# Design review: a minibinder for Rhodococcus wratislaviensis nitroreductase

The binder covers a stretch of loops, helices and strands on the nitroreductase of Rhodococcus wratislaviensis, where exposed hydrophobic side chains lie among several arginines. All structures and changes in binding described here come from computation, and none has been measured.

Target sequence: MVSKYSASPLESVRDHVARYESSDGADGYERRGFQCIILTHIGRRSGLLRKSPLMKVVLEGQYILVASFAGQEHNPLWVDNVLTNSFVQIQDQDEIISTSARLTNGCERESAWRAAVAAYPPYAEYQRRTSREFPLFTCQPRPGEHRGR

Starting binder, 74 residues: QSFPGDPEYQNLALEFILLMKQARKASKSGNHKKALQILASLEDYEDDPSIKKYKKKYRKLRAKIKAADKKQKQ

Predicted complex (target, then binder):
Amino acid sequence: MVSKYSASPLESVRDHVARYESSDGADGYERRGFQCIILTHIGRRSGLLRKSPLMKVVLEGQYILVASFAGQEHNPLWVDNVLTNSFVQIQDQDEIISTSARLTNGCERESAWRAAVAAYPPYAEYQRRTSREFPLFTCQPRPGEHRGR
Amino acid sequence: QSFPGDPEYQNLALEFILLMKQARKASKSGNHKKALQILASLEDYEDDPSIKKYKKKYRKLRAKIKAADKKQKQ
């Protein structure tokens, strides 16, 4: 990825990303027993790199991206970005990997959802707040791109 | 302090207004590049329902500053 980074207009997101990145997750990785990652995605309109903290969910060695938006009626920004360009980076503490994100459906989505709720139980409550079915993506590492150091 | 998964998010509409004001101020002082950087942070949010009523103003402001930036570099 050669695109320029543009920080979120949302202060809480901007500050979280800055703390997480400058500390390899030592500041911002965990809160109350739950962990998060930083998703880097390409803005569908701007082409700029965007970064979004997400709860860490892993199923069978692959990261799951959960678009709960805390039960709000519309998807978070990154969903349309990822649907437009599936190439994303995931930072998990000091590990950065390049992946291709794919929308799950059917039984695969059901399994991803169970993993999401197991990792972060509040997702079940958020789902009850809305009729929107949260998009869930599975992330497949790109060949030769998965270097943890 | 916010954490992913928390139900609270800052008011995007307020941030949108404040950043457009900052971009306009930077452009009036001749720093069109900084103004465009500020507006770029908002570009992918144009379709967010919470800022729908500001979309037209944002587009007009961005076009105006882009033209001013291009003119300054000539």
């Amino acid at each position: 990825m050669v695109s320029k980074y543009s920080a979120s207009p949302l202060e809480s997101v901007r500050d979280h990303v800055a703390r997480y990145e400058s500390s390899d997750g030592a500041d911002g990785y965990e809160r109350r027993g739950f962990q998060c990652i930083i998703l880097t995605h390409i803005g569908r309109r701007s082409g700029l790199l965007r970064k979004s903290p997400l709860m860490k969910v892993v199923l069978e060695g692959q990261y799951i991206l959960v678009a709960s938006f805390a039960g709000q009626e519309h998807n978070p920004l990154w969903v349309d970005n990822v649907l437009t360009n599936s190439f994303v980076q995931i930072q998990d503490q000091d590990e950065i990997i390049s992946t291709s994100a794919r929308l799950t459906n059917g039984c695969e989505r059901e399994s991803a959802w169970r993993a999401a709720v197991a990792a972060y139980p509040p997702y079940a409550e958020y789902q009850r707040r809305t009729s929107r079915e949260f998009p869930l993506f599975t992330c497949q590492p790109r060949p030769g791109e998965h270097r943890g150091r | 302090q916010s954490f992913p998964g928390d139900p609270e998010y800052q008011n995007l509409a307020l941030e949108f207004i404040l950043l457009m004001k900052q971009a306009r101020k930077a452009s009036k002082s001749g720093n069109h590049k900084k103004a465009l950087q500020i507006l770029a942070s908002l570009e992918d949010y144009e379709d967010d329902p919470s800022i729908k009523k500001y979309k037209k103003k944002y587009r007009k402001l961005r076009a105006k500053i882009k033209a001013a930036d291009k003119k300054q570099k000539q």

At the start, the binder's N-terminal loop lies across target H16, C36 and M55. Its first helix touches target P9, and acidic residues in and just after its second helix face target R44, R45 and R50. All mutations are in the binder.

## 1. Q10G and L12P

Q10, in the N-terminal loop, grazes target L10 and S12, while L12, in helix 1, grazes target P9 and L10. I'd call this pair a big winner for predicted binding over the starting design.

P12 now rests on target F69, which G10 brushes, and binder Q1 and F3 gain contacts with target R32, F3 also reaching target Y120. Flexible glycine and rigid proline may together reshape the entry to the helix and seat the loop better. Both mutations are carried forward.

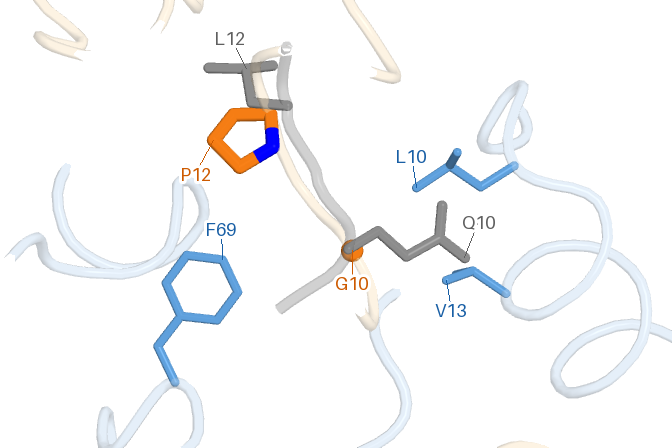
Q10G and L12P near target L10, V13 and F69, with the old binder overlaid on the new pose, old side chains gray, new ones orange and target residues blue. In every panel, a dashed line is a polar contact in that particular model; some don't hold up in repeat predictions, and the text doesn't count them.

## 2. Q37F

Q37, in helix 2, has no stable contact with the target. The Q37F variant is predicted to perform better than the running best.

F37 lies against target K4, S6 and L48, and binder S41 gains a hydrogen bond to target S6. The ring probably helps by covering nonpolar surface that glutamine leaves unused. F37 is kept.

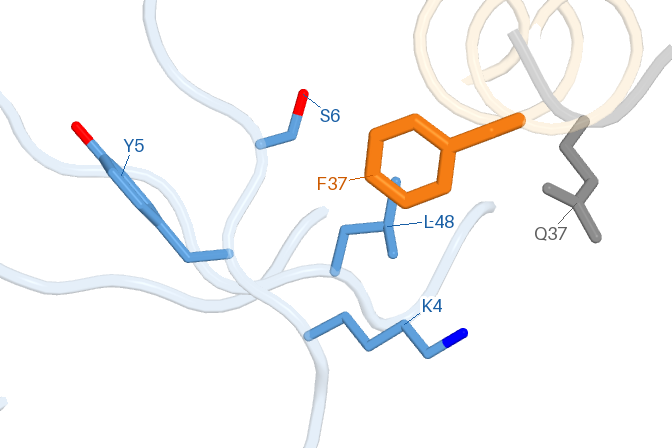
Q37F with target K4, Y5, S6 and L48.

## 3. Q1W and F3E

At the N-terminus, Q1 hydrogen-bonds to target R31 and R32, and F3 nestles among target R31, R32, F34, M55 and Y120. Introduce Q1W and F3E and what you get is a decline in predicted binding.

W1 leans on target R32 and E3 forms a salt bridge with it, while binder D6 loses its own bridge to that arginine. Trading one ion pair for another probably cannot repay the lost aromatic packing and hydrogen bonds. Neither mutation is kept.

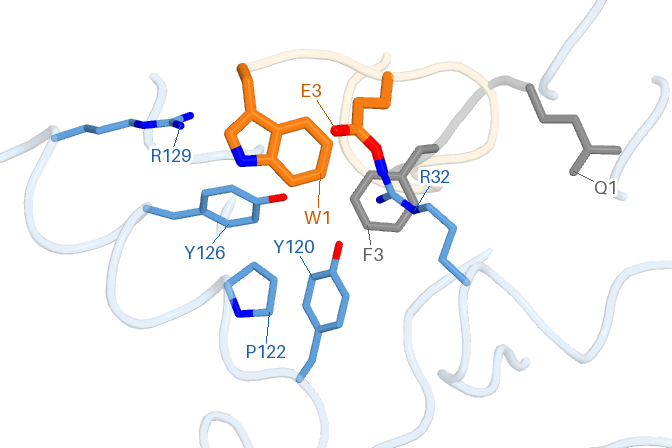
F3E and Q1W near target R32, Y120, P122, Y126 and R129, with the old binder overlaid on the new pose.

## 4. L18F and F37L

L18, in helix 1, sits against target P9 and L10, and F37 covers target K4, S6 and L48. I'd call this pair a heavy loser for predicted binding.

Neither new residue holds a steady contact, and the binder's N-terminal contacts rearrange. Both replacements are hydrophobic, which suggests that shape matters at one or both sites. The pair is dropped.

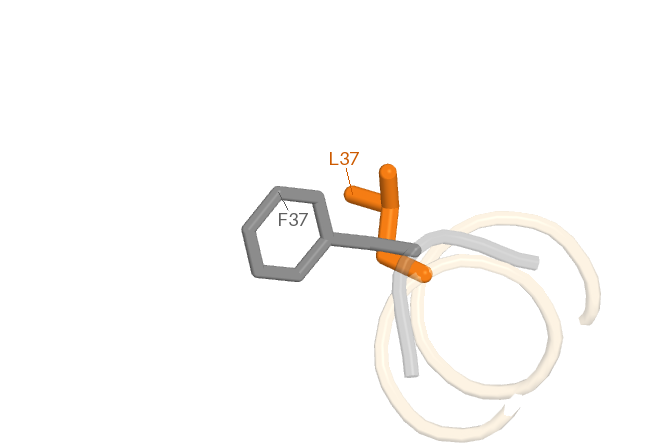
F37L, with the old binder overlaid on the new pose and no target residue near enough to draw.

## 5. Y9M

Y9, in the N-terminal loop, contacts target V13 and P53 and hydrogen-bonds to target H16. The Y9M variant is predicted to perform far worse than the running best.

M9 finds no lasting partner, the binder shifts, and its Q1 loses contacts with target R31 and R32. Methionine has neither the ring nor the hydroxyl that seem to hold this loop in place. Y9 stays.

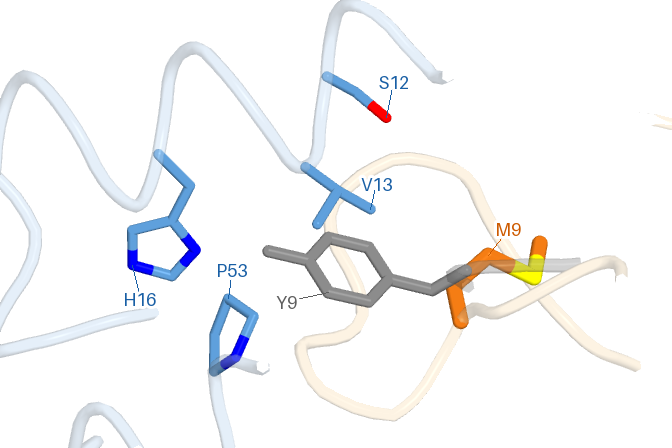
Y9M with target S12, V13, H16 and P53.

## 6. L18M and D47E

L18 touches target P9 and L10, while D47, just past helix 2, forms salt bridges with target R44 and R45. Introduce L18M and D47E and you get no real shift in predicted binding.

M18 retains only target P9. E47 keeps both bridges and lies along target R45, which binder E43 no longer does. Preserving the charge likely makes the extra length tolerable. The running best is unchanged.

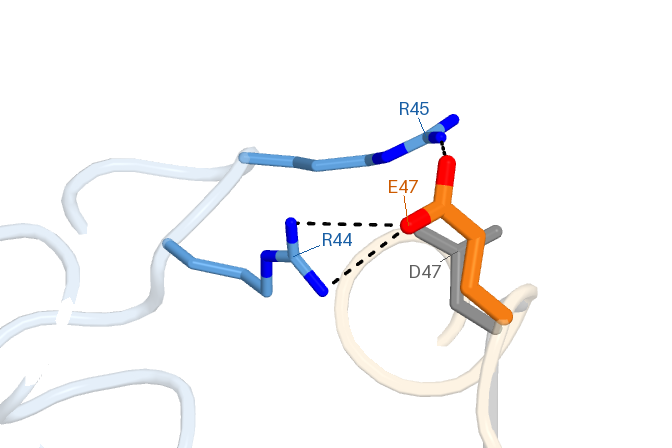
D47E with target R44 and R45.

## 7. Y9F and D47A

Y9 engages target V13, H16 and P53, and D47 pairs with target R44 and R45. I'd call these mutations losers for predicted binding, by a wide margin.

The pose moves, leaving F9 only skimming target V13 and A47 only skimming target R44. Losing the hydroxyl, the negative charge or both could be responsible. Neither mutation is adopted.

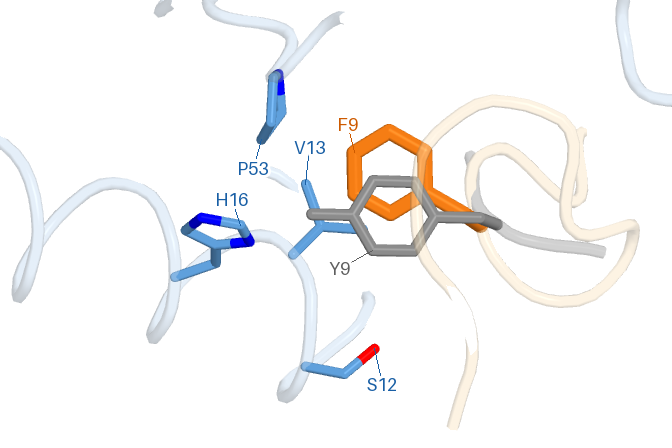
Y9F with target S12, V13, H16 and P53.

## 8. Q1K and D44E

Q1 contacts target R31 and R32. D44, in helix 2, sits against target G43, hydrogen-bonds to the backbone of target R45 and S46 and to the S46 side chain, and forms a salt bridge with target R50. In the prediction, this variant performs far worse than the running best.

No reliable placement emerges, so new contacts cannot be read. Glutamate may overshoot a site that fits aspartate, and lysine may be repelled by the nearby arginines. Both are discarded.

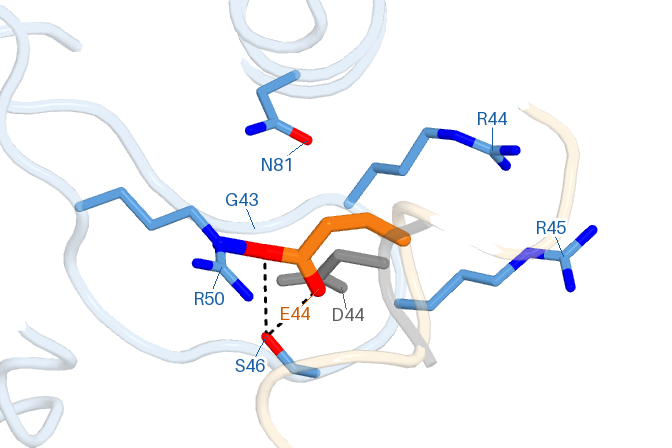
D44E with target G43, R44, R45, S46, R50 and N81.

## 9. Q22I and A40Y

Q22, in helix 1, lightly touches target P9, as A40, in helix 2, does target S46 and L48. Introduce Q22I and A40Y and what you get is a steep decline in predicted binding.

Neither replacement settles on the target, and contacts change at the binder's N-terminus. Tyrosine may be too bulky here, but the contacts do not explain so large a loss. The pair is dropped.

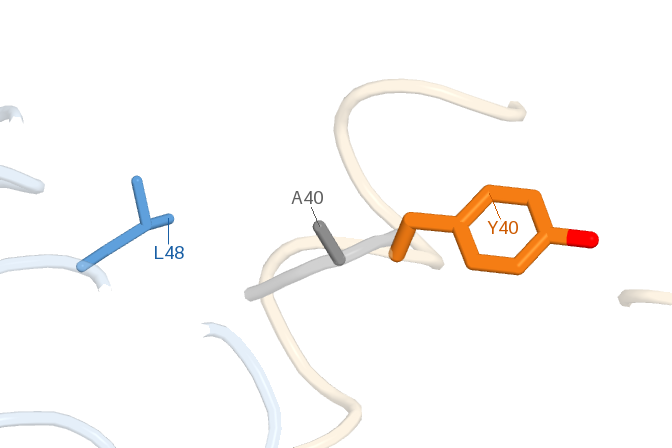
A40Y with target L48.

## 10. E8H and E43F

E8, in the N-terminal loop, brushes target L10 and Q72, and E43, in helix 2, rests on target R45. I'd call this pair a loser for predicted binding.

H8 gains a hydrogen bond to target Q72 and F43 still meets target R45, while the binder's first two residues lose some hydrogen bonds and gain another. Removing two negative charges may weaken attraction to this arginine-rich surface. Both glutamates stay.

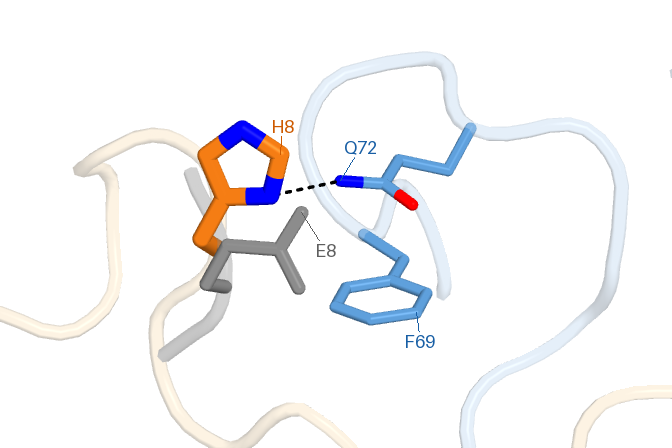
E8H with target F69 and Q72.

## 11. S2Y and D44S

S2 hydrogen-bonds to target S12 and R31, while D44 grips the target loop from G43 to S46 and pairs with target R50. This variant is predicted to perform much worse than the running best.

The binder cannot be placed with confidence. Both variants that replace D44 end this way, hinting that aspartate's length and charge matter, although each carries a second mutation. Neither change is retained.

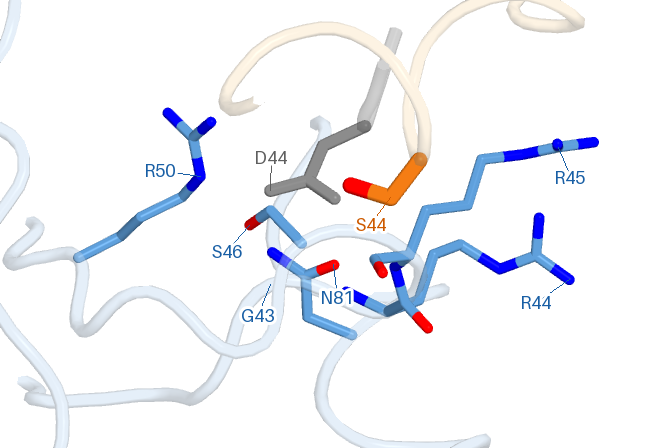
D44S near target G43, R44, R45, S46, R50 and N81, with the variant overlaid on the earlier design's pose.

## 12. P4I and E43L

P4, in the N-terminal loop, fits against target H16, C36, P53, L54 and M55, and E43 leans on target R45. Introduce P4I and E43L and predicted binding declines.

L43 still touches target R45, but I4 makes no consistent contact. Proline's compact ring probably suits that patch better, though the lost charge at binder position 43 may also count. The running best stands.

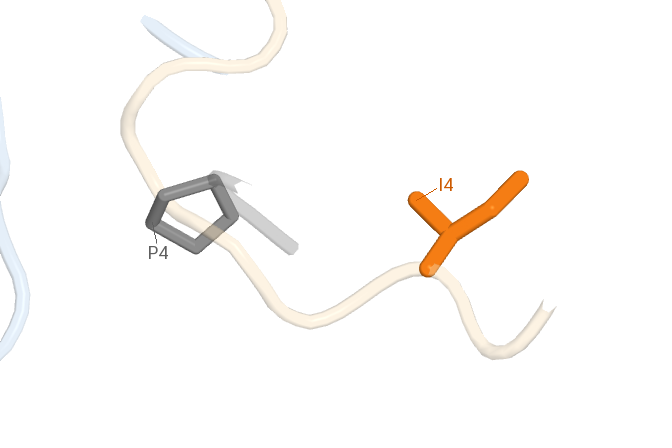
P4I, with the old binder overlaid on the new pose and no target residue close enough to show.

## 13. S41R and P49I

S41, in helix 2, hydrogen-bonds to target S6 and, through its backbone, to target R50. P49, in the following loop, rests on target H74. I'd call this pair a major loser for predicted binding.

The binder's position becomes uncertain. Arginine could crowd the site or repel target R50, and losing proline could loosen the binder's loop. Both mutations are set aside.

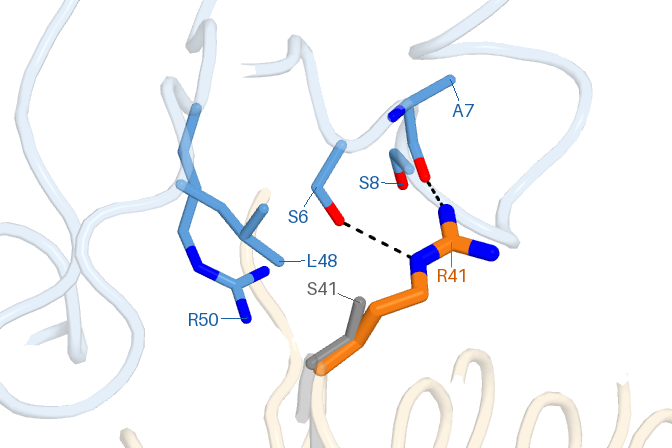
S41R with target S6, A7, S8, L48 and R50.

## 14. F3Y

F3 sits among target R31, R32, F34, M55 and Y120. The F3Y variant is predicted to perform far worse than the running best.

The pose shifts, Y3 lies on target Y126 instead, and binder Q1 loses contacts with target R31 and R32. The original site probably has no room or no partner for the added hydroxyl. F3 stays.

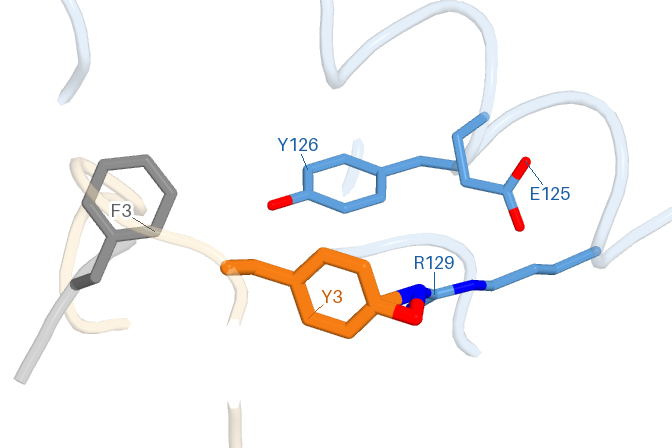
F3Y near target E125, Y126 and R129, with the old binder overlaid on the new pose.

## 15. E46D

E46, at the end of helix 2, forms a salt bridge with target R45. Introduce E46D and what you get is essentially no shift in predicted binding.

D46 keeps the bridge and also presses against that arginine, suggesting that either acid can reach it. The running best retains E46.

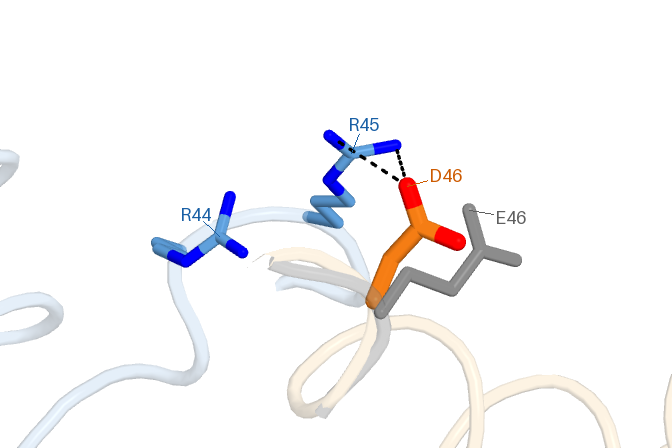
E46D with target R44 and R45.

## 16. S2G and S41T

S2 hydrogen-bonds to target S12 and R31, and S41 to target S6 and R50. I'd call this pair a winner for predicted binding.

G2 keeps only a backbone hydrogen bond to target R31, while T41 both bonds to and packs against target S6. Binder Y9 gains packing and a hydrogen bond at target S12, and binder Q22 settles on target P9, although binder D44 loses its bridge to target R50. Glycine may make room for Y9, and threonine's methyl may improve the fit, but their effects are not separated. Both are kept.

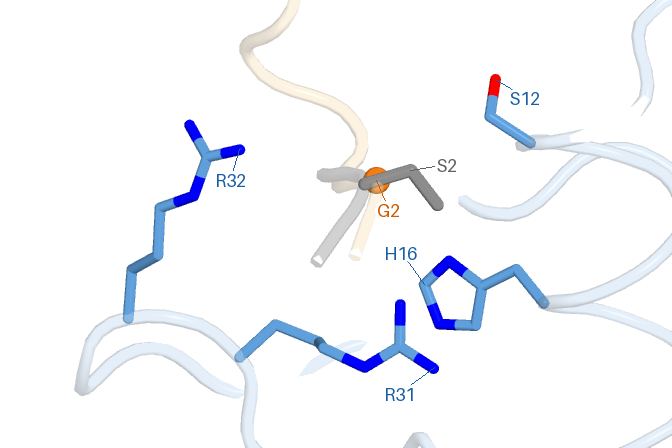
S2G with target S12, H16, R31 and R32.

## The best design and what the target wants

The best design carries S2G, Q10G, L12P, Q37F and S41T. It is predicted to bind far better than the start, with a confidently modelled interface.

Final sequence: QGFPGDPEYGNPALEFILLMKQARKASKSGNHKKALFILATLEDYEDDPSIKKYKKKYRKLRAKIKAADKKQKQ

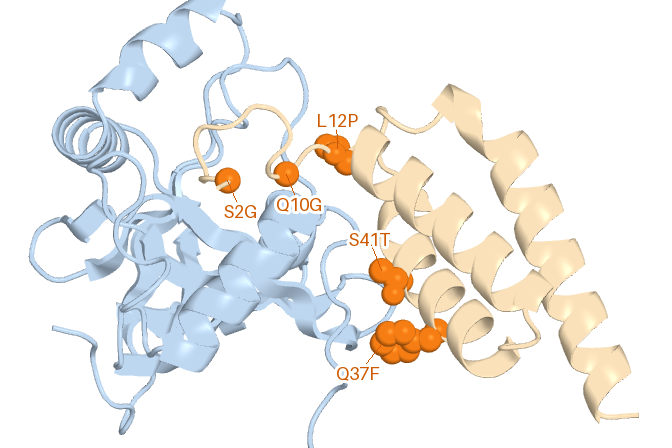
The final complex, with the target pale blue, the binder pale orange and side chains that differ from the start as orange spheres.

The predictions favor a closely fitted N-terminal loop on the binder: phenylalanine at 3 against target F34, M55 and Y120, proline at 4 beside target C36 and P53, and tyrosine at 9 bonding to target H16. They also favor an aromatic ring at binder position 37, over target K4, S6 and L48. Single mutations support F3, Y9 and F37, while the case for P4 rests on a pair.

Paired mutations likewise favor, on the binder, G10 with P12 near target F69, G2 with T41, and a nonaromatic hydrophobic residue at 18 against target P9. Facing the target's R44 to S46 loop, the binder is predicted to do best with aspartate at 44 and acids at 43, 46 and 47, with either acid tolerated at the last two.

The predictions argue against polar groups at binder position 3, loss of the tyrosine at 9 and, less certainly, bulky residues at 40 or 41 or removal of negative charge opposite the target's arginines.